A glutamate on one helix marks the binding site on the target, a Rap1a immunity protein domain-containing protein from Sphingomonadales. It lies beside a nonpolar patch, under CDR1 of the starting design, a 117-residue nanobody. All structures and binding effects described here, however plausible, are computed rather than measured.

Target sequence: MTFRKTGVAIATLAAASAALPAPAAASVRDDAQCLMVYSIALGQYEDEKDRDYSIATGLYALVGYFSGKLTSQLGVDSLRSVMTEELAAEVAEDYESIQTRCVAESEQMADAMIAAGEALSGK

Starting nanobody: EVQLVESGGGLVQPGRSLTLSCAASGSTRRMYIMGWYRQAPGKQRELVANVYSSSQKYADSVKGRFTISRDNAKNSIYLQMNSLRPEDTALYYCARRVIARIEYDYWGQGTQVTVSS

Backbone model:
Amino acid sequence: MTFRKTGVAIATLAAASAALPAPAAASVRDDAQCLMVYSIALGQYEDEKDRDYSIATGLYALVGYFSGKLTSQLGVDSLRSVMTEELAAEVAEDYESIQTRCVAESEQMADAMIAAGEALSGK
Amino acid sequence: EVQLVESGGGLVQPGRSLTLSCAASGSTRRMYIMGWYRQAPGKQRELVANVYSSSQKYADSVKGRFTISRDNAKNSIYLQMNSLRPEDTALYYCARRVIARIEYDYWGQGTQVTVSS
């Protein structure tokens, strides 16, 4: 008398993360640099002769995006610990390279948001 | 380094139209403010129009007559100038600014527009 054994194969699909960036601290530093870049630009906006609400809105959105990334990792009370005069000096010293990286990420985020909006409206 | 090259200027009669073009060797996508400025002899350079993302701004003297547009695939911006007046006579410059900076950092050499009756 033979009974068939029913085996359940649990296939665990581990998404292979190919992300080999520096530890979370380096990701935090990169985001803090971008928050600093856009915070500096926003603060300087008040000195523009021809202020443009569309530009101000764009800067606020970018500050919100990077501050959101930071606070999700650190908690809202910890922004002070990374947004320092030392970071501001670091950003000022290499502003062109840092802002170029930040702008590239900002373009990718904007592209993703537009694509999501189009997918929602294409039903 | 980014180069900006204007074209499309010329001599036209009042009331006629011209289209200016500016080809950029770098990105003109939505994190960049692209603008047209003009300078008449003896006057300061002034904003004509700019575009940032999907937003446009115009000088009061050209509203309703001029239209700025952007083609990101060609890294180009355009200025359609309708109902031209003698006071529109000037050297027209294309300029680029990244949103993370206050000042425009790249300027073209300019294209002359002359409106004469």
């Amino acid at each position: 008398m033979t009974f068939r054994k029913t085996g359940v194969a649990i296939a665990t699909l581990a998404a292979a993360s190919a992300a080999l960036p520096a530890p979370a601290a380096a990701s935090v530093r990169d985001d803090a640099q971008c928050l600093m870049v856009y915070s500096i630009a926003l603060g300087q906006y008040e000195d523009e002769k021809d202020r443009d609400y569309s530009i101000a809105t764009g800067l606020y959105a970018l500050v919100g995006y990077f501050s959101g990334k930071l606070t999700s990792q650190l908690g809202v009370d910890s922004l002070r610990s990374v947004m320092t005069e030392e970071l501001a000096a670091e950003v000022a010293e290499d502003y062109e390279s840092i802002q170029t990286r930040c702008v590239a990420e900002s373009e990718q985020m904007a592209d993703a948001m537009i694509a999501a909006g189009e997918a929602l409206s294409g039903k | 380094e980014v180069q900006l090259v204007e074209s499309g200027g010329g001599l036209v009669q009042p009331g006629r139209s011209l289209t200016l073009s500016c080809a950029a060797s770098g990105s003109t996508r939505r994190m960049y403010i692209m603008g047209w400025y003009r300078q008449a002899p003896g006057k300061q350079r002034e904003l004509v129009a700019n575009v940032y993302s999907s937003s446009q701004k115009y000088a009061d003297s050209v509203k309703g007559r001029f239209t700025i547009s952007r083609d990101n695939a060609k890294n180009s911006i355009y200025l359609q100038m309708n109902s031209l007046r003698p006071e529109d006579t000037a050297l027209y410059y294309c300029a680029r600014r990244v949103i993370a900076r206050i000042e425009y950092d790249y300027w073209g050499q300019g294209t002359q527009v002359t409106v004469s009756s």

Numbering is sequential along each chain and follows no antibody scheme. The glutamate, target Glu107, joins target Asp111 in salt bridges with binder Arg29 and Arg30. CDR2 lies against target Ser54 and Ile55, while CDR3 reaches target Leu59, Leu62 and Val103. Each candidate edits the working design, the best binder so far, and is compared with it.

Arg97Phe + Val98Asn, in CDR3, would make binding stronger on this prediction. Arg97 only grazes target Glu48, whereas Phe97 rests against target Ile55. Position 98 trades packing on target Val103 for a marginal contact with target Glu107. The pose shifts, CDR2 gains contacts, and binder Arg29 loses its salt bridges. Covering a nonpolar side chain with an aromatic ring plausibly helps, but this comparison cannot separate the edits. Both are carried forward.

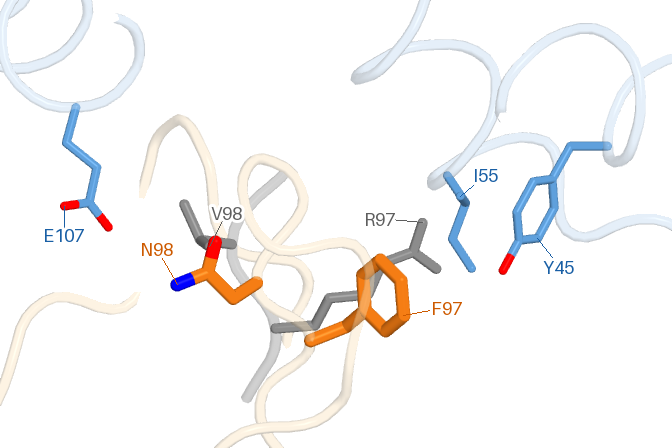
Arg97Phe + Val98Asn near target Tyr45, Ile55 and Glu107, with the old binder laid onto the new pose, old side chains gray, new ones orange and target residues blue. Only one of the repeated predictions is pictured each time, with dashes for its possible hydrogen bonds; some don't hold up in repeat predictions, and the text doesn't count them.

If Arg30Asp + Phe97Arg were made, binding would probably be severely compromised. Arg30 lies against target Ala110, Asp111 and Ile114, and Phe97 against target Ile55, but the variant has no reliable pose. Repulsion between aspartates, loss of the ring, or both may be responsible.

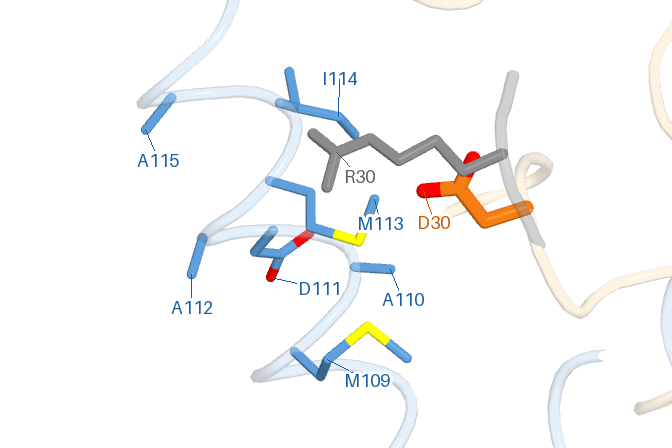
Arg30Asp beside target Ala110, Asp111 and Ile114.

The Ile33Val + Asn50Ala variant is predicted to associate about as readily as the working design. In CDR1, valine preserves the packing on target Ser54 and Ile55. In CDR2, alanine gives up hydrogen bonds to target Asp52 and Ser54. Either those bonds contribute little or the edits offset each other, and the pair is not adopted.

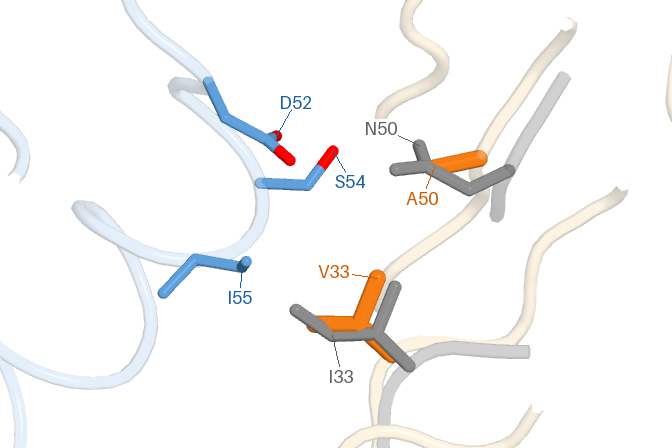
Ile33Val + Asn50Ala with target Asp52, Ser54 and Ile55.

The modelled effect of Ile102Leu on binding is roughly neutral. This CDR3 side chain moves from target Tyr38 and Tyr45 to target Leu59. An aliphatic residue of equal size apparently finds comparable nonpolar packing, and Ile102 stays.

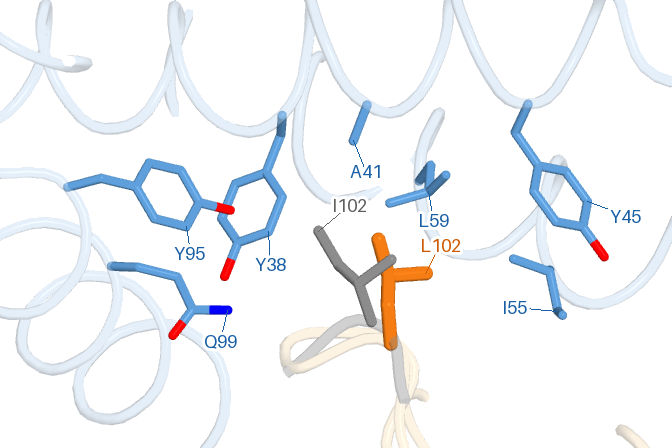
Ile102Leu among target Tyr38, Tyr45 and Leu59.

Judged against the working design, the Ala100Ile variant's predicted hold is firmer. Alanine makes a backbone hydrogen bond to target Tyr38 and touches target Val103. Isoleucine keeps both contacts and extends to target Leu62, Ser106 and Glu107, suggesting that it fills space between helices that a methyl group leaves empty. The edit joins the working design.

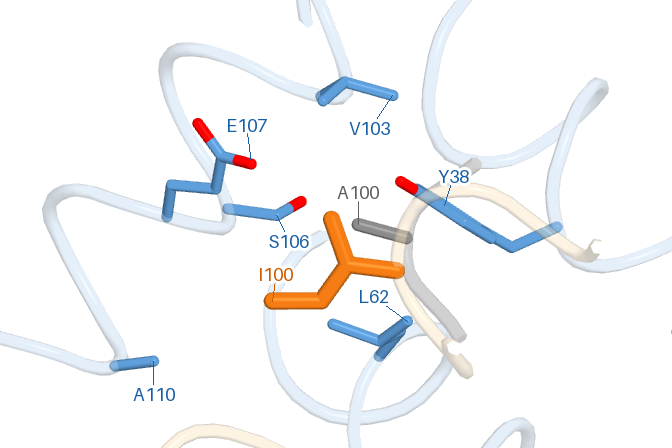
Ala100Ile with target Tyr38, Leu62, Val103, Ser106 and Glu107.

For Arg101Ser, computed affinity is greatly reduced. Serine retains arginine's backbone hydrogen bond to target Gln99 and its packing on target Val103, so the local contacts do not explain the drop. CDR2 loses contacts with target Ser54 and Thr57, which may indicate a wider disturbance.

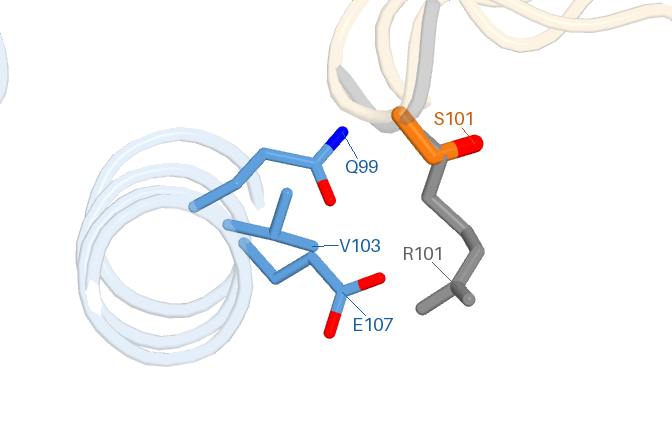
Arg101Ser near target Gln99, Val103 and Glu107.

On this prediction, Ile33Gln + Tyr52Asn would leave binding little different. Ile33 packs against target Ser54 and Ile55, and Tyr52 against target Ser54, Thr57 and Gly58. Both new amides keep some or all of that packing and hydrogen-bond to the backbone of target Ser54, while Asn52 also bonds to target Thr57. These bonds may merely replace those that binder Asn50 and Ser55 lose. Neither edit is kept.

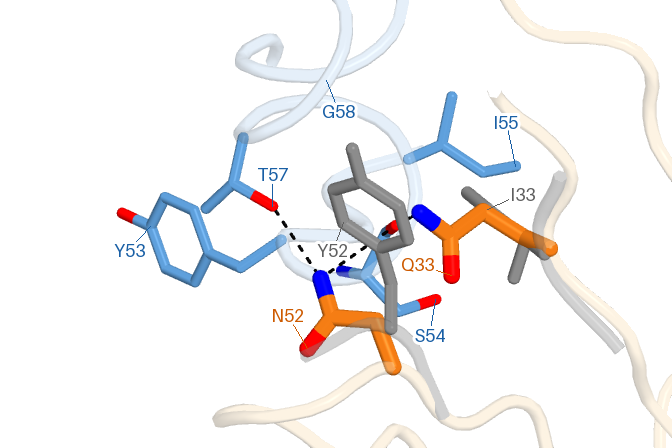
Ile33Gln + Tyr52Asn beside target Ser54, Ile55, Thr57 and Gly58.

If Arg101Asn were made, binding would probably be far weaker. The variant cannot be placed with confidence, leaving no counterpart to arginine's contacts with target Gln99 and Val103. Together with the serine result, this suggests that a short polar residue cannot substitute for arginine's length or charge.

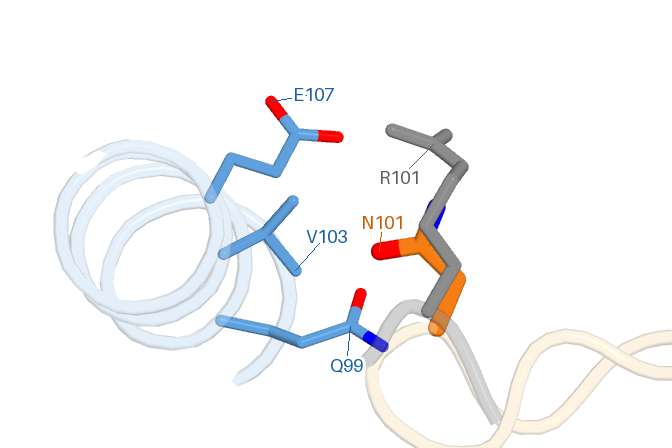
Arg101Asn laid onto the earlier design's pose, near target Gln99, Val103 and Glu107.

The Phe97Arg variant is expected to associate much less readily than the working design. The ring that covers target Ile55 is gone, and no dependable pose emerges. This single edit isolates the importance of Phe97, probably because a charged group is a poor partner for that nonpolar surface.

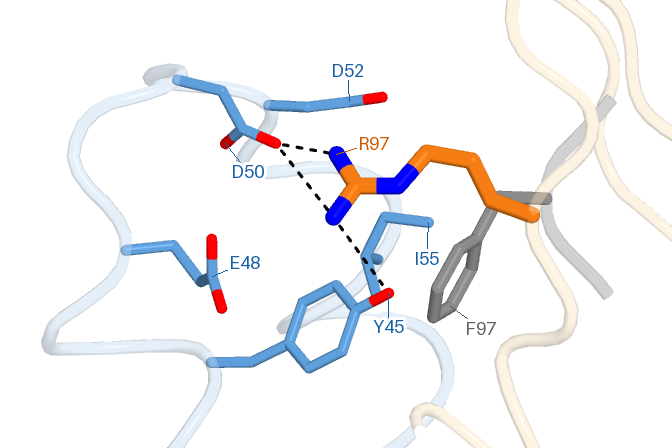
Phe97Arg with target Tyr45, Glu48 and Ile55.

The predicted effect of Phe97Val + Arg101Tyr is strongly negative. The original residues contact target Ile55, Gln99 and Val103, whereas the variant finds no convincing placement. Valine may be too short to replace the ring, and tyrosine lacks arginine's charge, but their shares of the loss are unresolved.

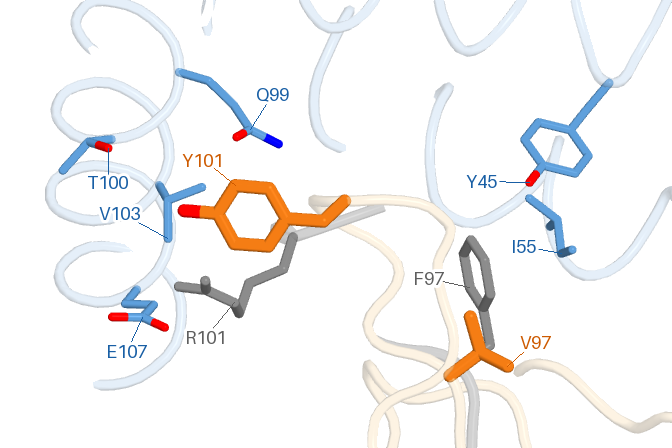
Phe97Val + Arg101Tyr laid onto the earlier design's pose, near target Ile55, Gln99 and Val103.

With Ile100Asp + Tyr104Met, the modelled hold on the target is far looser, and the pose is again uncertain. Aspartate would bring a negative charge to where Ile100 meets target Leu62, Val103 and Glu107, a nonpolar and acidic setting. Binder Tyr104 has no persistent target contact, although its replacement could still disturb CDR3.

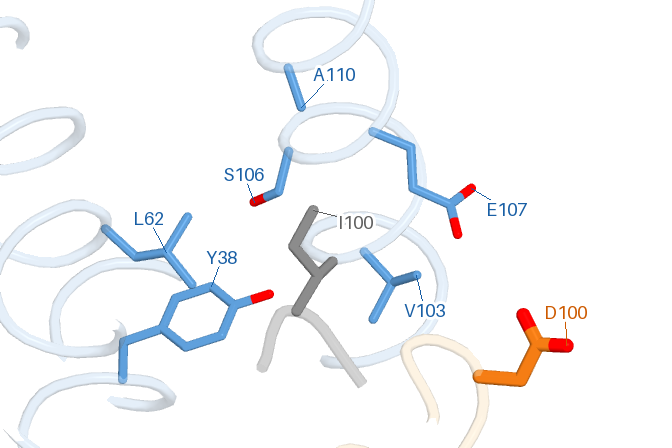
Ile100Asp laid onto the earlier design's pose, among target Leu62, Val103 and Glu107.

For Arg29Ser, predicted affinity is essentially unaltered. Arginine rests on target Ile114, which serine hardly reaches. Elsewhere, salt bridges appear from binder Lys57 to target Asp50 and from binder Arg101 to target Glu107. The lost packing seems either minor or compensated, and the working design keeps Arg29.

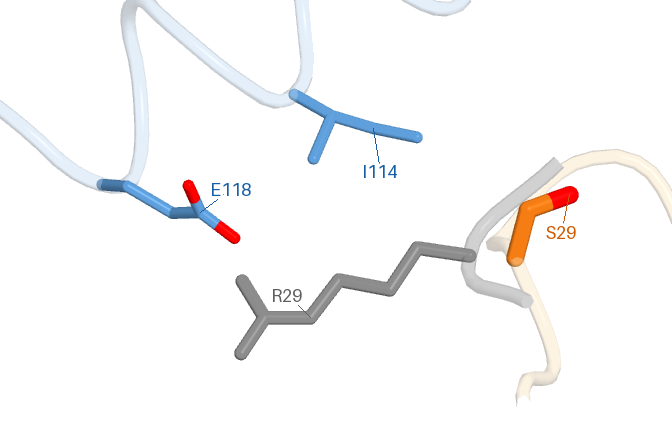
Arg29Ser beside target Ile114 and Glu118.

Ser55Phe, in CDR2, would make binding much the same on this prediction. The backbone hydrogen bond to target Ser54 survives, contact with target Tyr53 goes, and packing replaces the hydrogen bond to target Thr57. The exchange appears even, and serine is retained.

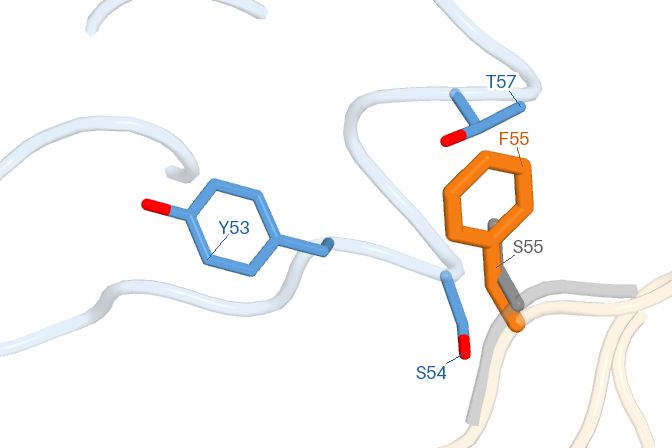
Ser55Phe with target Tyr53, Ser54 and Thr57.

If Ile102Phe were made, binding would be expected to suffer badly. Isoleucine sits against target Tyr38 and Ala41, while phenylalanine touches target Ala41, Tyr45, Ile55 and Leu59. Despite this broader reach, CDR2 loses contacts with target Ser54 and Thr57. Since leucine is tolerated in an earlier working design, the ring may be too bulky for the binder to seat well.

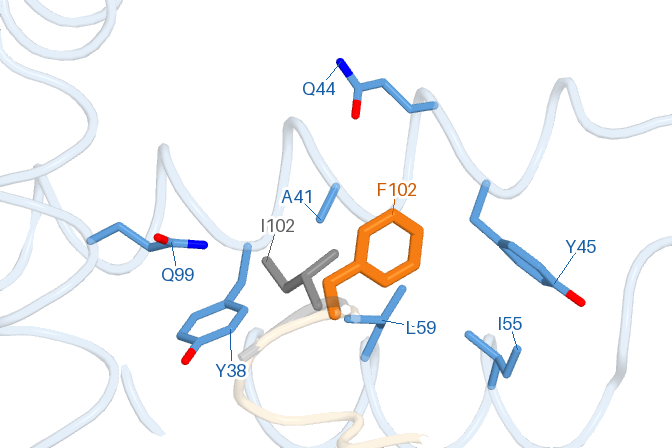
Ile102Phe among target Tyr38, Ala41, Tyr45, Ile55 and Leu59.

The Ile33Val variant is predicted to associate far more readily than the working design, and the edit is carried forward. Valine packs against target Ser54 and Ile55, as isoleucine does, while binder Lys57 and Arg101 gain salt bridges to target Asp50 and Glu107, respectively. The smaller residue may allow closer seating, but the same bridges accompany Arg29Ser without benefit, so the contacts do not fully explain the gain. The neutral result for Ile33Val + Asn50Ala could reflect the loss of Asn50 or the absence of Ile100 in that candidate.

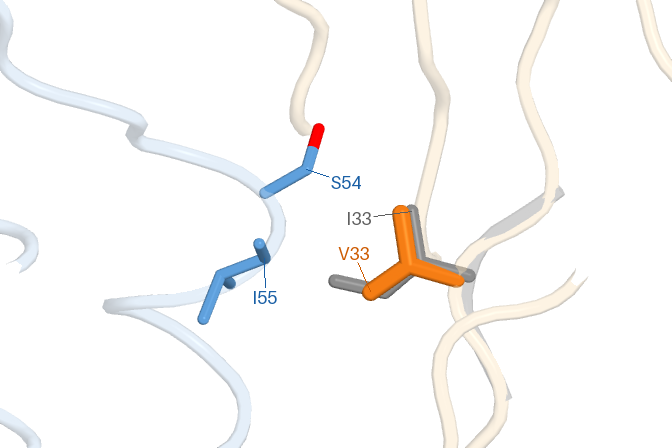
Ile33Val against target Ser54 and Ile55.

The computed effect of Ser55Met + Arg101Met on binding is sharply negative. The binder adopts a different pose, in which position 55 leaves target Tyr53, Ser54 and Thr57 for target Gln44 and Tyr95. Met101 has no lasting contact to replace those with target Gln99, Val103 and Glu107. The loss agrees with the other replacements of Arg101, although Met55 may contribute.

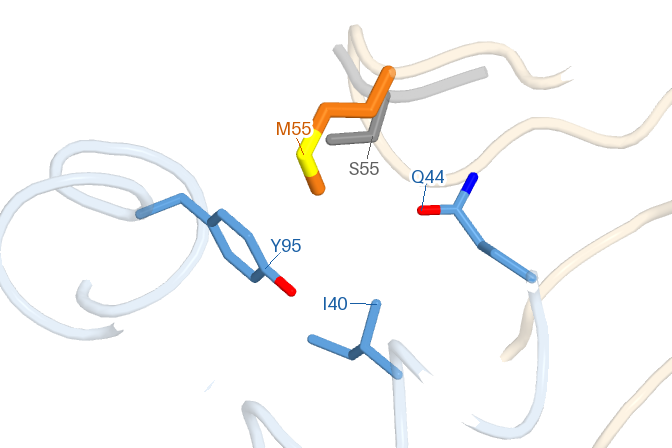
Ser55Met near target Ile40, Gln44 and Tyr95, with the old binder laid onto the new pose.

The best design of the series carries Ile33Val + Arg97Phe + Val98Asn + Ala100Ile and is predicted to bind far better than the start, with a confidently modelled interface.

Final nanobody: EVQLVESGGGLVQPGRSLTLSCAASGSTRRMYVMGWYRQAPGKQRELVANVYSSSQKYADSVKGRFTISRDNAKNSIYLQMNSLRPEDTALYYCARFNIIRIEYDYWGQGTQVTVSS

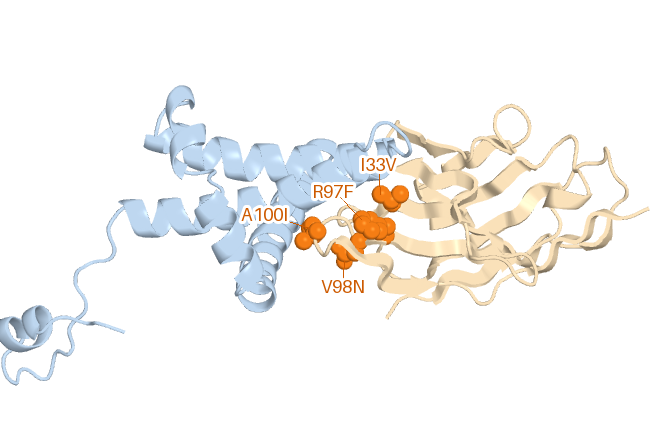
The whole final complex, with the target pale blue, the binder pale orange and side chains that differ from the start as orange spheres.

For this target, the predictions favor an interface carried by CDR3. They call for an aromatic Phe97 against target Tyr45 and Ile55, and a branched nonpolar Ile100 against target Leu62 and Val103. Position 101 does best with long, positively charged arginine near target Val103 and Glu107, and position 102 with a medium-sized aliphatic residue beside target Tyr38. Asn98 is retained, but its own contribution is untested.

Outside CDR3, the predictions favor compact Val33 on target Ser54 and Ile55, with binder Asn50 hydrogen-bonding nearby and binder Arg30 and Lys57 facing acidic residues. Binder positions 29, 52 and 55 appear more tolerant. The changes to avoid are arginine at binder position 97, replacement of Arg101 and phenylalanine at 102. Aspartate at 30 or 100 also looks unfavorable, although each is seen only alongside another edit.